# Mutations in a nanobody designed against UPF0102 protein OPIT5_02655

The target was UPF0102 protein OPIT5_02655, from unclassified Opitutaceae.

Target sequence: MRLMKNASRRIDAPSSPARARGDIGEQAAADYLRAKGYRILARNWRNPADRREELDLICDDAGIIVFVEVKTRAATALVPGYHAVSRAKKLVLRRACRAWLHGCDPRPDHYRFDIVDVAMTRSNTVVDVFHYECIPLF

Starting nanobody, numbered sequentially like the target: EVQLQASGGGLVQPGGSLRLSCAASGIILDNYIVSWYRQAPGKQREVVATIFSSDFRHYQDSVEGRFTISRDMAKNTVYLQMNSLKPEDTAVYFCNAFHSGYYDIDYWGQGTQVTVSS

In silico complex, binder last:
């Protein structure tokens, strides 16, 4: 009796149409990484102490923590997702990764930063996913 | 039907303790990443503690050392032991069960109120 009420009731933040493309891209990246055998630990994590510090995906690859930045691009774009993450963005990402690692129990021994680039049509159909491992951040 | 029942909230003085429970039916919580979230009035919902496996956890800085998340597989229940409670811990607490498999599955329980007041 006590366990039969309202378990499926959702407490969701509204999903706006303005975010639909980004959400599709992040889901595609998550699906791609799961198919490679990664476990998704968190999505869209923000440091409560500094909400500018945001991580798109945090994954576990056989004991290695993998921080993933997801880039969404038009399928016709000439520059792949490895084109520069700005110096300012790198500083924020580095702080976010360290903040998340600080909260872990135990603290992980091994971690890296990856980029996943999701190529999409104008109708938000995913065309390709490119995974760039071990991007310098630390 | 999947159900997550959050309980154990209440009114407590600063420095006091509470233990929240998230009991599940319809799923085996050991297969899920289980988190406690909280939401104070006028504030955004925030993750407080997460248990990824029996020996891997994550805590928000403001609760580290005071809160402990744990799992009882036999009772299909996840606990949040909250010690040294502060007025700023006052919020509605929600449990969440997340599984990222062939599909993302995300279940939420109803909230339980925690009030820390002198």
């Amino acid at each position: 009796m006590r366990l039969m009420k309202n378990a499926s009731r959702r407490i969701d933040a509204p999903s706006s149409p303005a975010r639909a493309r980004g959400d599709i891209g992040e889901q595609a990246a998550a699906d791609y990484l799961r198919a490679k055998g990664y476990r998704i630990l968190a999505r869209n994590w923000r440091n409560p102490a500094d909400r500018r510090e945001e991580l798109d995906l945090i994954c576990d690859d056989a004991g290695i923590i993998v921080f993933v930045e997801v880039k969404t691009r038009a399928a016709t774009a000439l520059v792949p997702g490895y084109h520069a993450v700005s110096r300012a963005k790198k500083l924020v990402l580095r702080r976010a990764c360290r903040a998340w690692l600080h909260g872990c129990d135990p603290r992980p021994d091994h971690y890296r930063f990856d980029i996943v680039d999701v190529a999409m049509t104008r109708s938000n159909t995913v065309v390709d996913v490119f995974h760039y491992e071990c991007i310098p951040l630390f | 039907e999947v159900q997550l029942q959050a309980s154990g909230g209440g009114l407590v003085q600063p420095g006091g303790s509470l233990r929240l429970s998230c009991a599940a039916s319809g799923i085996i919580l050991d297969n899920y990443i289980v988190s406690w979230y909280r939401q104070a009035p006028g504030k955004q919902r925030e993750v407080v503690a997460t248990i990824f496996s029996s020996d891997f956890r994550h805590y928000q800085d403001s609760v580290e050392g005071r809160f402990t998340i744990s799992r009882d597989m036999a009772k299909n229940t996840v606990y949040l032991q909250m010690n040294s409670l502060k007025p700023e811990d006052t919020a509605v607490y929600f449990c969440n069960a997340f599984h990222s498999g062939y599909y993302d599955i995300d279940y939420w329980g109803q909230g339980t109120q925690v009030t820390v007041s002198s």

All structures and binding outcomes described here were computed, not measured.

## D55I and F56L

In the binder's CDR2, Asp55 grazed target Asp105 and Pro106, while Phe56 packed against target Ile65, Cys104 and Pro108. Predicted affinity improved after D55I and F56L, and the mutant became the parent sequence. Ile55 kept the same faint contacts, and Leu56 lay lightly against target Leu41, Ile65 and Cys104 through Pro106. Removing a negative charge near target Asp105 may have helped, although binder Asp104 lost its salt bridge to target Arg34.

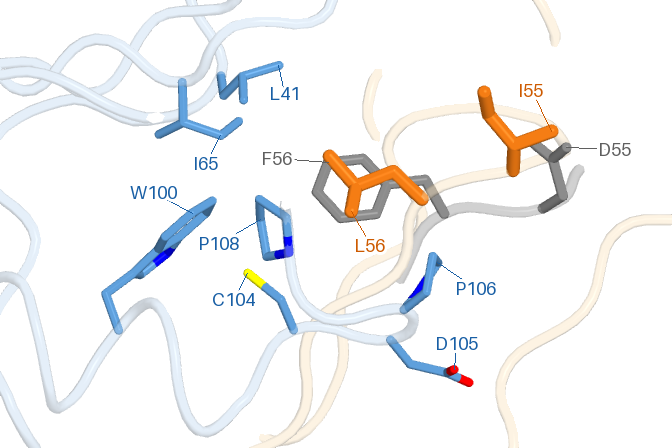
F56L and D55I near target Ile65, Cys104, Asp105 and Pro106, with old side chains gray, new ones orange and target residues blue. These views use one predicted model apiece and draw its polar contacts as dashes; the discussion ignores those that don't recur across predictions.

## Y59L and D104E

Binder Tyr59, in CDR2, made a backbone hydrogen bond with target Gly103 and packed on target Asp105; Asp104, in CDR3, lay against target Arg10 and paired with Arg43. This mutant was predicted to perform far worse than the parent sequence. The pose shifted, and Leu59 kept only the backbone bond. Glu104 formed salt bridges with target Arg34 and Arg43, while binder Ser100 lost its hydrogen bond to Arg34. The added charge pairing apparently could not offset the other changes.

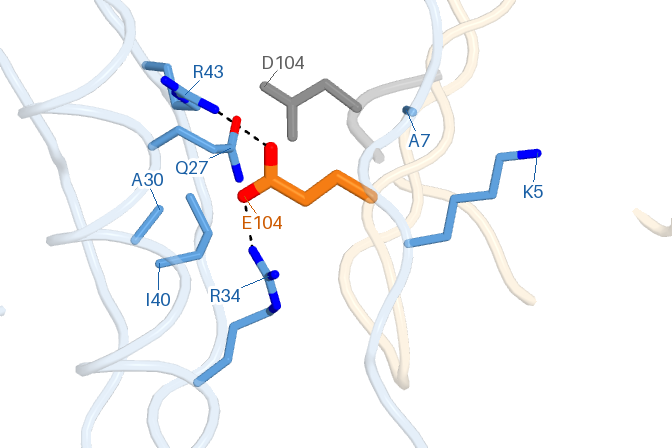
D104E with target Gln27, Arg34 and Arg43.

## I55G and D106S

Binder Ile55 brushed target Asp105 and Pro106, and Asp106 in CDR3 formed a salt bridge with target Arg10. With I55G and D106S, predicted binding held steady, and the parent sequence was retained. Gly55 just reached target Asp105, and Ser106 target Ala7. In a shifted pose, binder Arg57 gained a salt bridge to target Asp105, perhaps balancing the contacts that binder Ile33 and Phe52 lost with target Arg39.

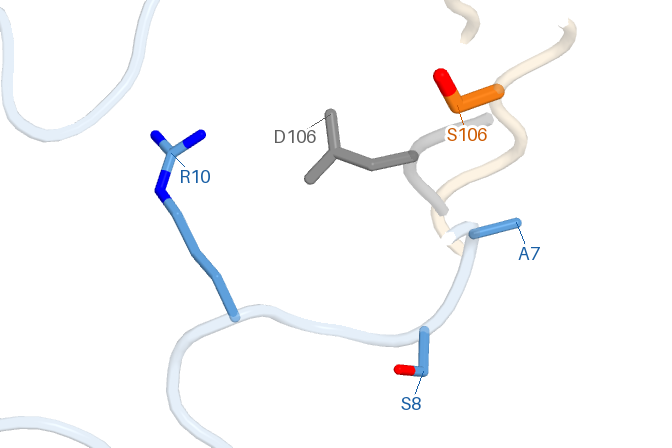
D106S with target Ala7, Ser8 and Arg10.

## R57H and G101Y

Binder Arg57 in CDR2 and Gly101 in CDR3 hydrogen-bonded through their backbones to target Asp105 and Arg34, respectively. When modeled, R57H and G101Y appeared to impair binding severely. His57 preserved its bond, but Tyr101 only skimmed target Arg34, Tyr38 and Arg39. The pose moved, and binder Ser100 also lost its bond to Arg34. A bulky ring may have disturbed a loop shape that glycine allowed.

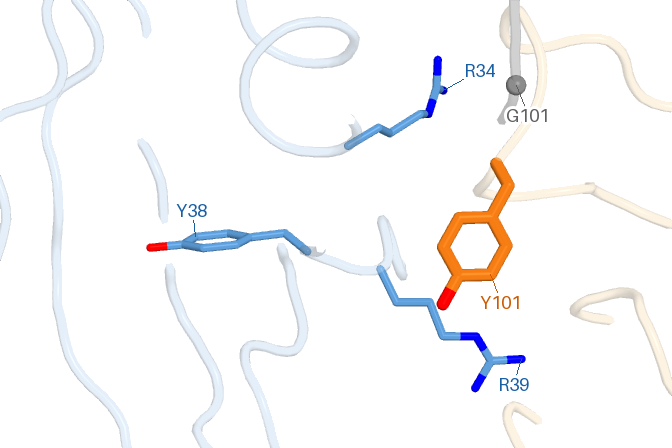
G101Y with target Arg34, Tyr38 and Arg39.

## Y59S and Y102R

Binder Tyr59 engaged target Gly103 and Asp105, whereas Tyr102 in CDR3 made only slight contact with target Gln27. For predicted binding, Y59S and Y102R were strongly detrimental. Ser59 kept the backbone bond but not the packing, and Arg102 found no stable partner, although binder Tyr103 gained contact with target Arg9. Either losing the ring at 59 or placing a positive charge near the target's arginines could have been responsible.

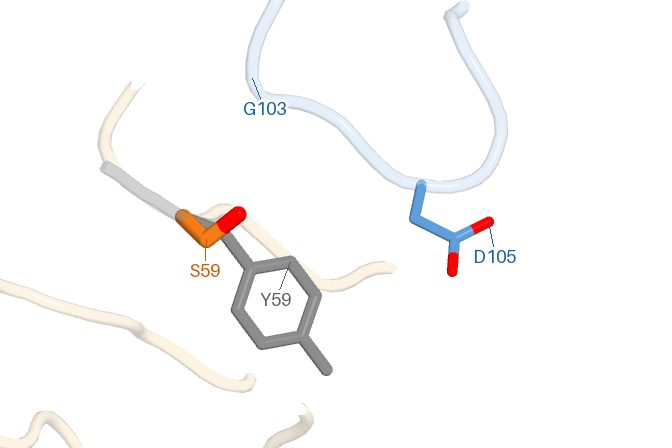
Y59S with target Gly103 and Asp105.

## F98D and Y102H

In CDR3, binder Phe98 lightly touched target Arg10, Ile40 and Arg43, and Tyr102 grazed target Gln27. The prediction was that F98D and Y102H would improve binding, and both entered the parent sequence. Asp98 had no persistent contact, His102 brushed target Arg34, and binder Ser100 lost a hydrogen bond to that arginine. These contacts did not explain the gain, though an acid plausibly suited the positively charged surroundings.

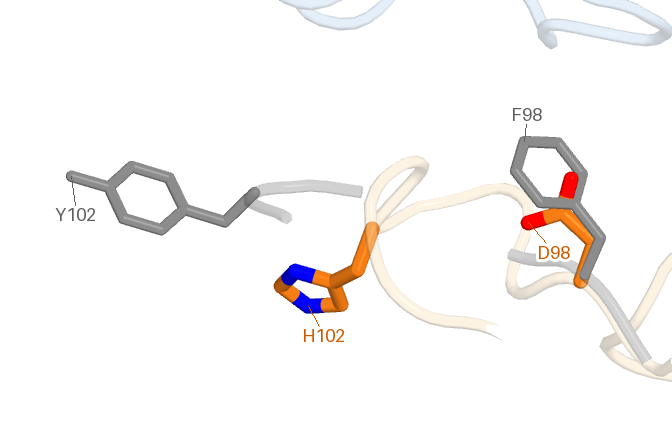
Y102H and F98D, with the old binder laid onto the new pose and no target residue close enough to draw.

## F52E and S100Y

Binder Phe52, in CDR2, packed on target Leu41 and Trp100 and made a backbone hydrogen bond to Arg39. Binder Ser100, in CDR3, bonded through its backbone to target Arg34 and rested on Arg39. Predicted affinity fell sharply after F52E and S100Y. The mutant could not be placed reliably, leaving its contacts unknown. Glutamate would put a charge against a hydrophobic patch, and tyrosine might crowd the space that serine occupied.

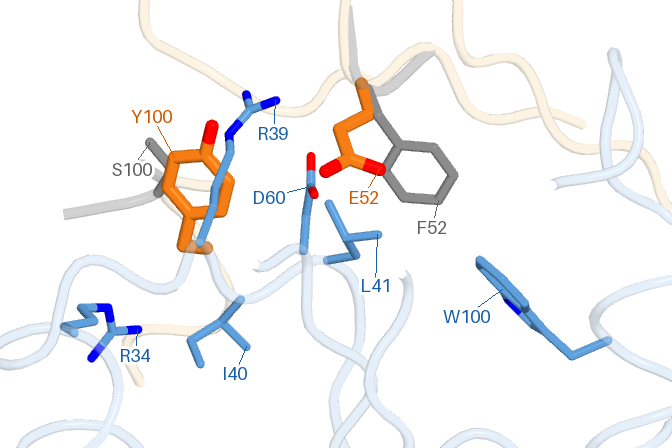
F52E and S100Y laid onto the earlier design's pose, with target Arg34, Arg39, Leu41 and Trp100.

## S53A and Y103M

Binder Ser53 in CDR2 just touched target Arg39, and Tyr103 in CDR3 packed against target Arg43. This mutant was computed to bind much less well than the parent sequence. Ala53 remained near Arg39, but binder Phe52 lost its backbone bond there, and Met103 made no lasting contact. An aromatic ring can lie flat against arginine, an interaction that flexible methionine probably failed to replace.

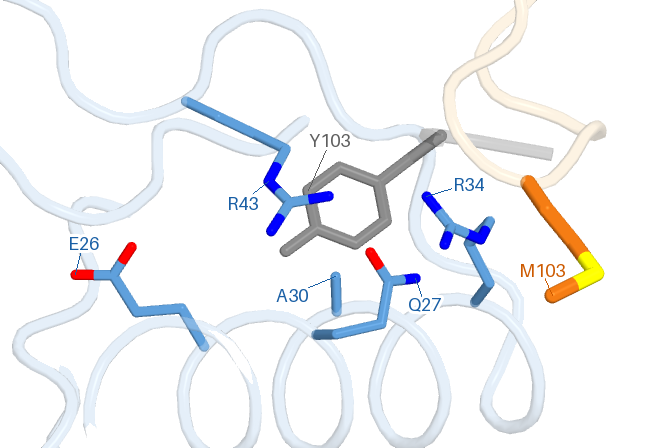
Y103M with target Gln27, Arg34 and Arg43.

## Y32T and Y107W

Binder Tyr32 in CDR1 skimmed target Arg39, and Tyr107 in CDR3 packed on target Ala7. With Y32T and Y107W, modeled binding stayed level, and neither mutation was kept. Both replacements retained the old contacts, suggesting tolerant positions. The pose shifted and added polar contacts, including those of binder Asp104 with target Gln27 and Arg34, without evident benefit.

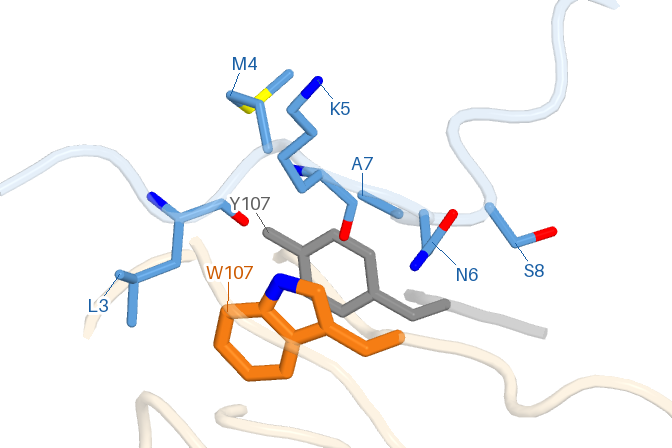
Y107W with target Leu3 through Ser8.

## Y59L and D104G

Binder Tyr59 still contacted target Gly103 and Asp105, while binder Asp104 formed salt bridges with target Arg10 and Arg43. In the model, Y59L and D104G appeared to weaken binding greatly. No dependable pose emerged. Glycine removed the charge pairing, but Y59L had also fared badly alongside an acid at 104, so losing the tyrosine may have mattered too.

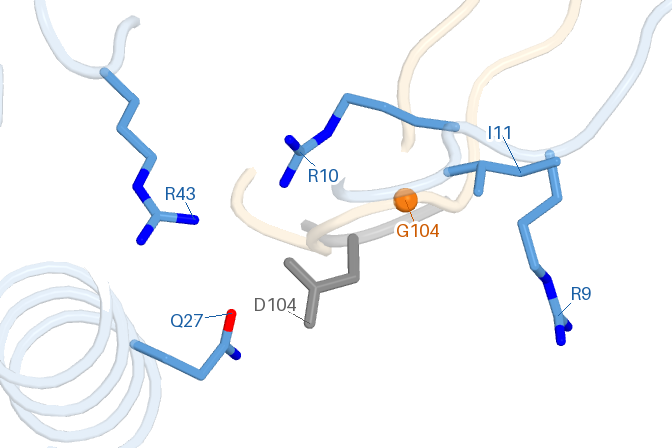
D104G laid onto the earlier design's pose, with target Arg10, Gln27 and Arg43.

## H58Y and Y107R

Binder His58, in CDR2, hydrogen-bonded to the backbone of target Trp100 and packed on Trp100, Gly103 and Cys104; binder Tyr107 rested on target Ala7. As far as predicted binding went, H58Y and Y107R were beneficial, and both joined the parent sequence. Tyr58 gave up the hydrogen bond and packed on target Trp45, Trp100 and Gly103, while Arg107 had no regular partner. The pose shifted, with binder framework residues Gln44 and Arg45 gaining contacts to target Arg51, and Glu46 to target Pro48. The larger ring probably suited the tryptophans, though its contribution was not isolated.

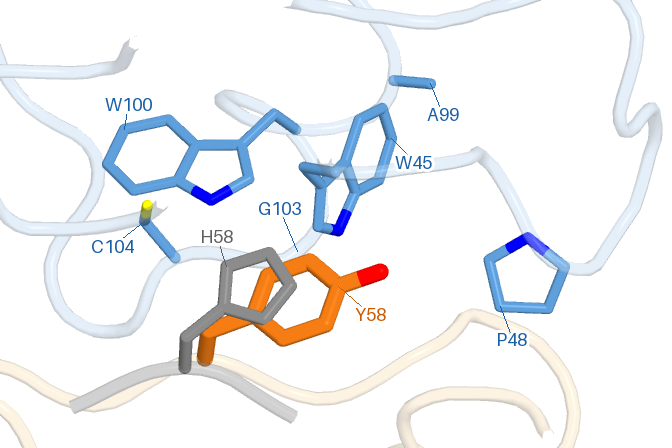
H58Y with target Trp45, Trp100, Gly103 and Cys104.

## I33L and D106G

Binder Ile33 in CDR1 packed against target Arg39 and Leu41, whereas Asp106 no longer had a consistent target contact. Binding was expected to be badly compromised by I33L and D106G. Leu33 packed only on Leu41, and Gly106 stayed unengaged. Binder Arg45 and Ser100 lost hydrogen bonds to target Arg51 and Ile40, respectively. Altered branching at 33 or a looser CDR3 might have unsettled the wider interface.

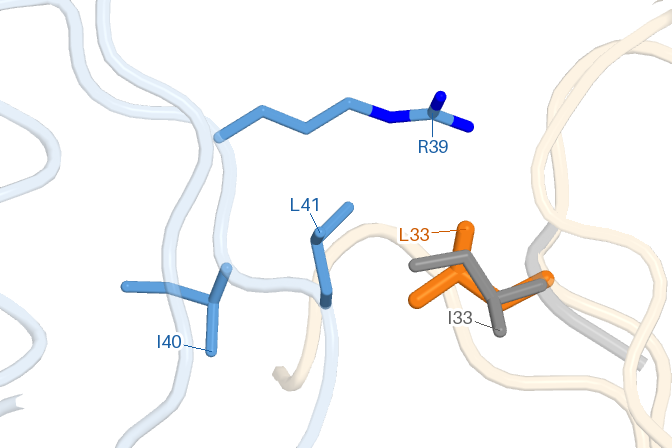
I33L with target Arg39, Ile40 and Leu41.

## R57Y and Y59N

Binder Arg57 and Tyr59 paired backbone to backbone with target Asp105 and Gly103, respectively. Computed affinity dropped steeply after R57Y and Y59N. The mutant had no trustworthy pose. Since either replacement could in principle make the same bonds, the original side chains may have helped hold this stretch of CDR2 in position.

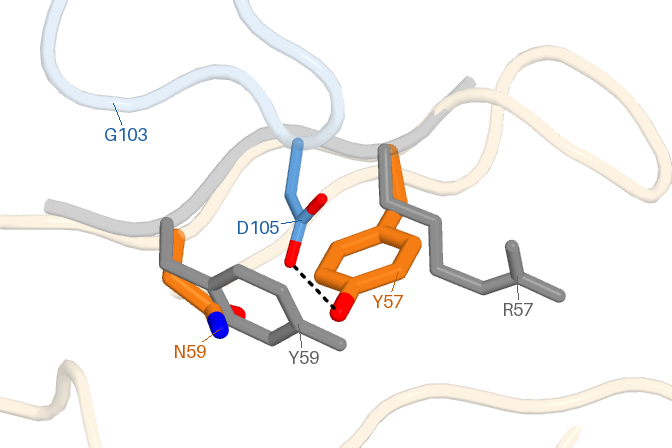
R57Y and Y59N with target Gly103 and Asp105.

## Y58R and I105V

Binder Tyr58 packed on target Trp45, Trp100 and Gly103, while Ile105 in CDR3 had no sustained contact. This mutant was predicted to perform worse than the parent sequence. Arg58 kept that packing, reached target Cys104 and hydrogen-bonded to the backbone of target Ala99 and Trp100; Val105 remained unengaged. However, the pose shifted and binder residues 44 to 46 lost contacts with target Arg51 and Pro48, which may have outweighed the local gains.

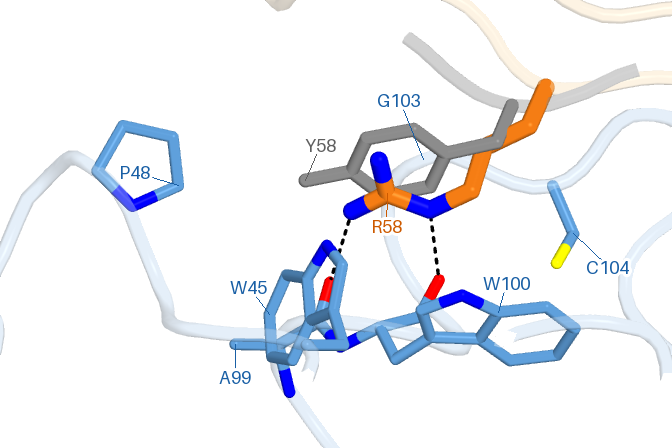
Y58R with target Trp45, Ala99, Trp100 and Cys104.

## Y58T and G101D

Binder Tyr58 lay against the target's Trp45 and Trp100, and binder Gly101 made a backbone hydrogen bond to target Arg34. With Y58T and G101D, predicted binding deteriorated greatly. No convincing pose was obtained. Threonine was probably too short to span the tryptophans, and aspartate, despite the nearby arginine, may have distorted the loop, as tyrosine may have done earlier.

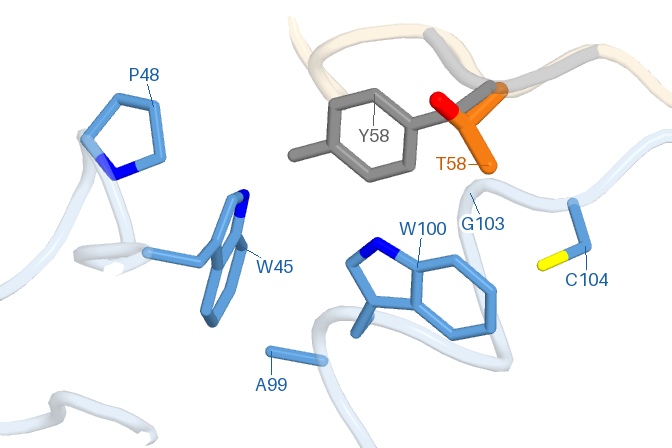
Y58T with target Trp45, Trp100 and Gly103.

## The final design

The best design carried D55I, F56L, H58Y, F98D, Y102H and Y107R. It was predicted to bind far better than the starting nanobody, with a confidently modeled interface.

Final sequence: EVQLQASGGGLVQPGGSLRLSCAASGIILDNYIVSWYRQAPGKQREVVATIFSSILRYYQDSVEGRFTISRDMAKNTVYLQMNSLKPEDTAVYFCNADHSGHYDIDRWGQGTQVTVSS

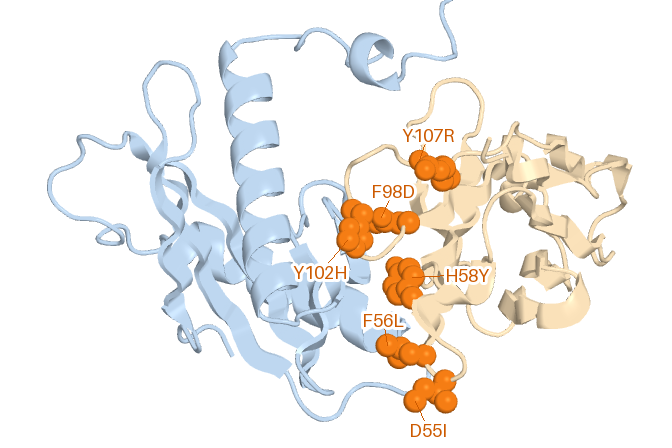
The final complex, with the target pale blue, the binder pale orange and side chains that differ from the start as orange spheres.

## What the predictions favored

Because mutations came in pairs, individual preferences remained inferences. On the target's hydrophobic surface, the predictions favored binder Ile33 against Arg39 and Leu41, aromatic Phe52 against Leu41 and Trp100, Leu56 against Cys104, and Tyr58 against Trp45 and Trp100. Binder Arg57 and Tyr59 supplied backbone bonds to target Asp105 and Gly103, and every mutant replacing either was predicted to be far worse. The binder's framework added contacts with target Pro48 and Arg51.

Along the target's arginine-rich surface, the predictions favored an acid at binder position 98, which paired with target Arg43 in the final model. Small residues at 100 and 101 made backbone bonds to target Arg34, while the rings of binder His102 and Tyr103 packed on target Arg34 and Gln27, respectively. Binder positions 32, 55 and 107 appeared more permissive.

The predictions argued against a charge at binder position 52, a short or basic side chain at 58, bulk at 100, replacing Gly101, and introducing glycine at 104 or 106. Extra hydrogen bonds or salt bridges did not by themselves improve predicted binding when the pose shifted.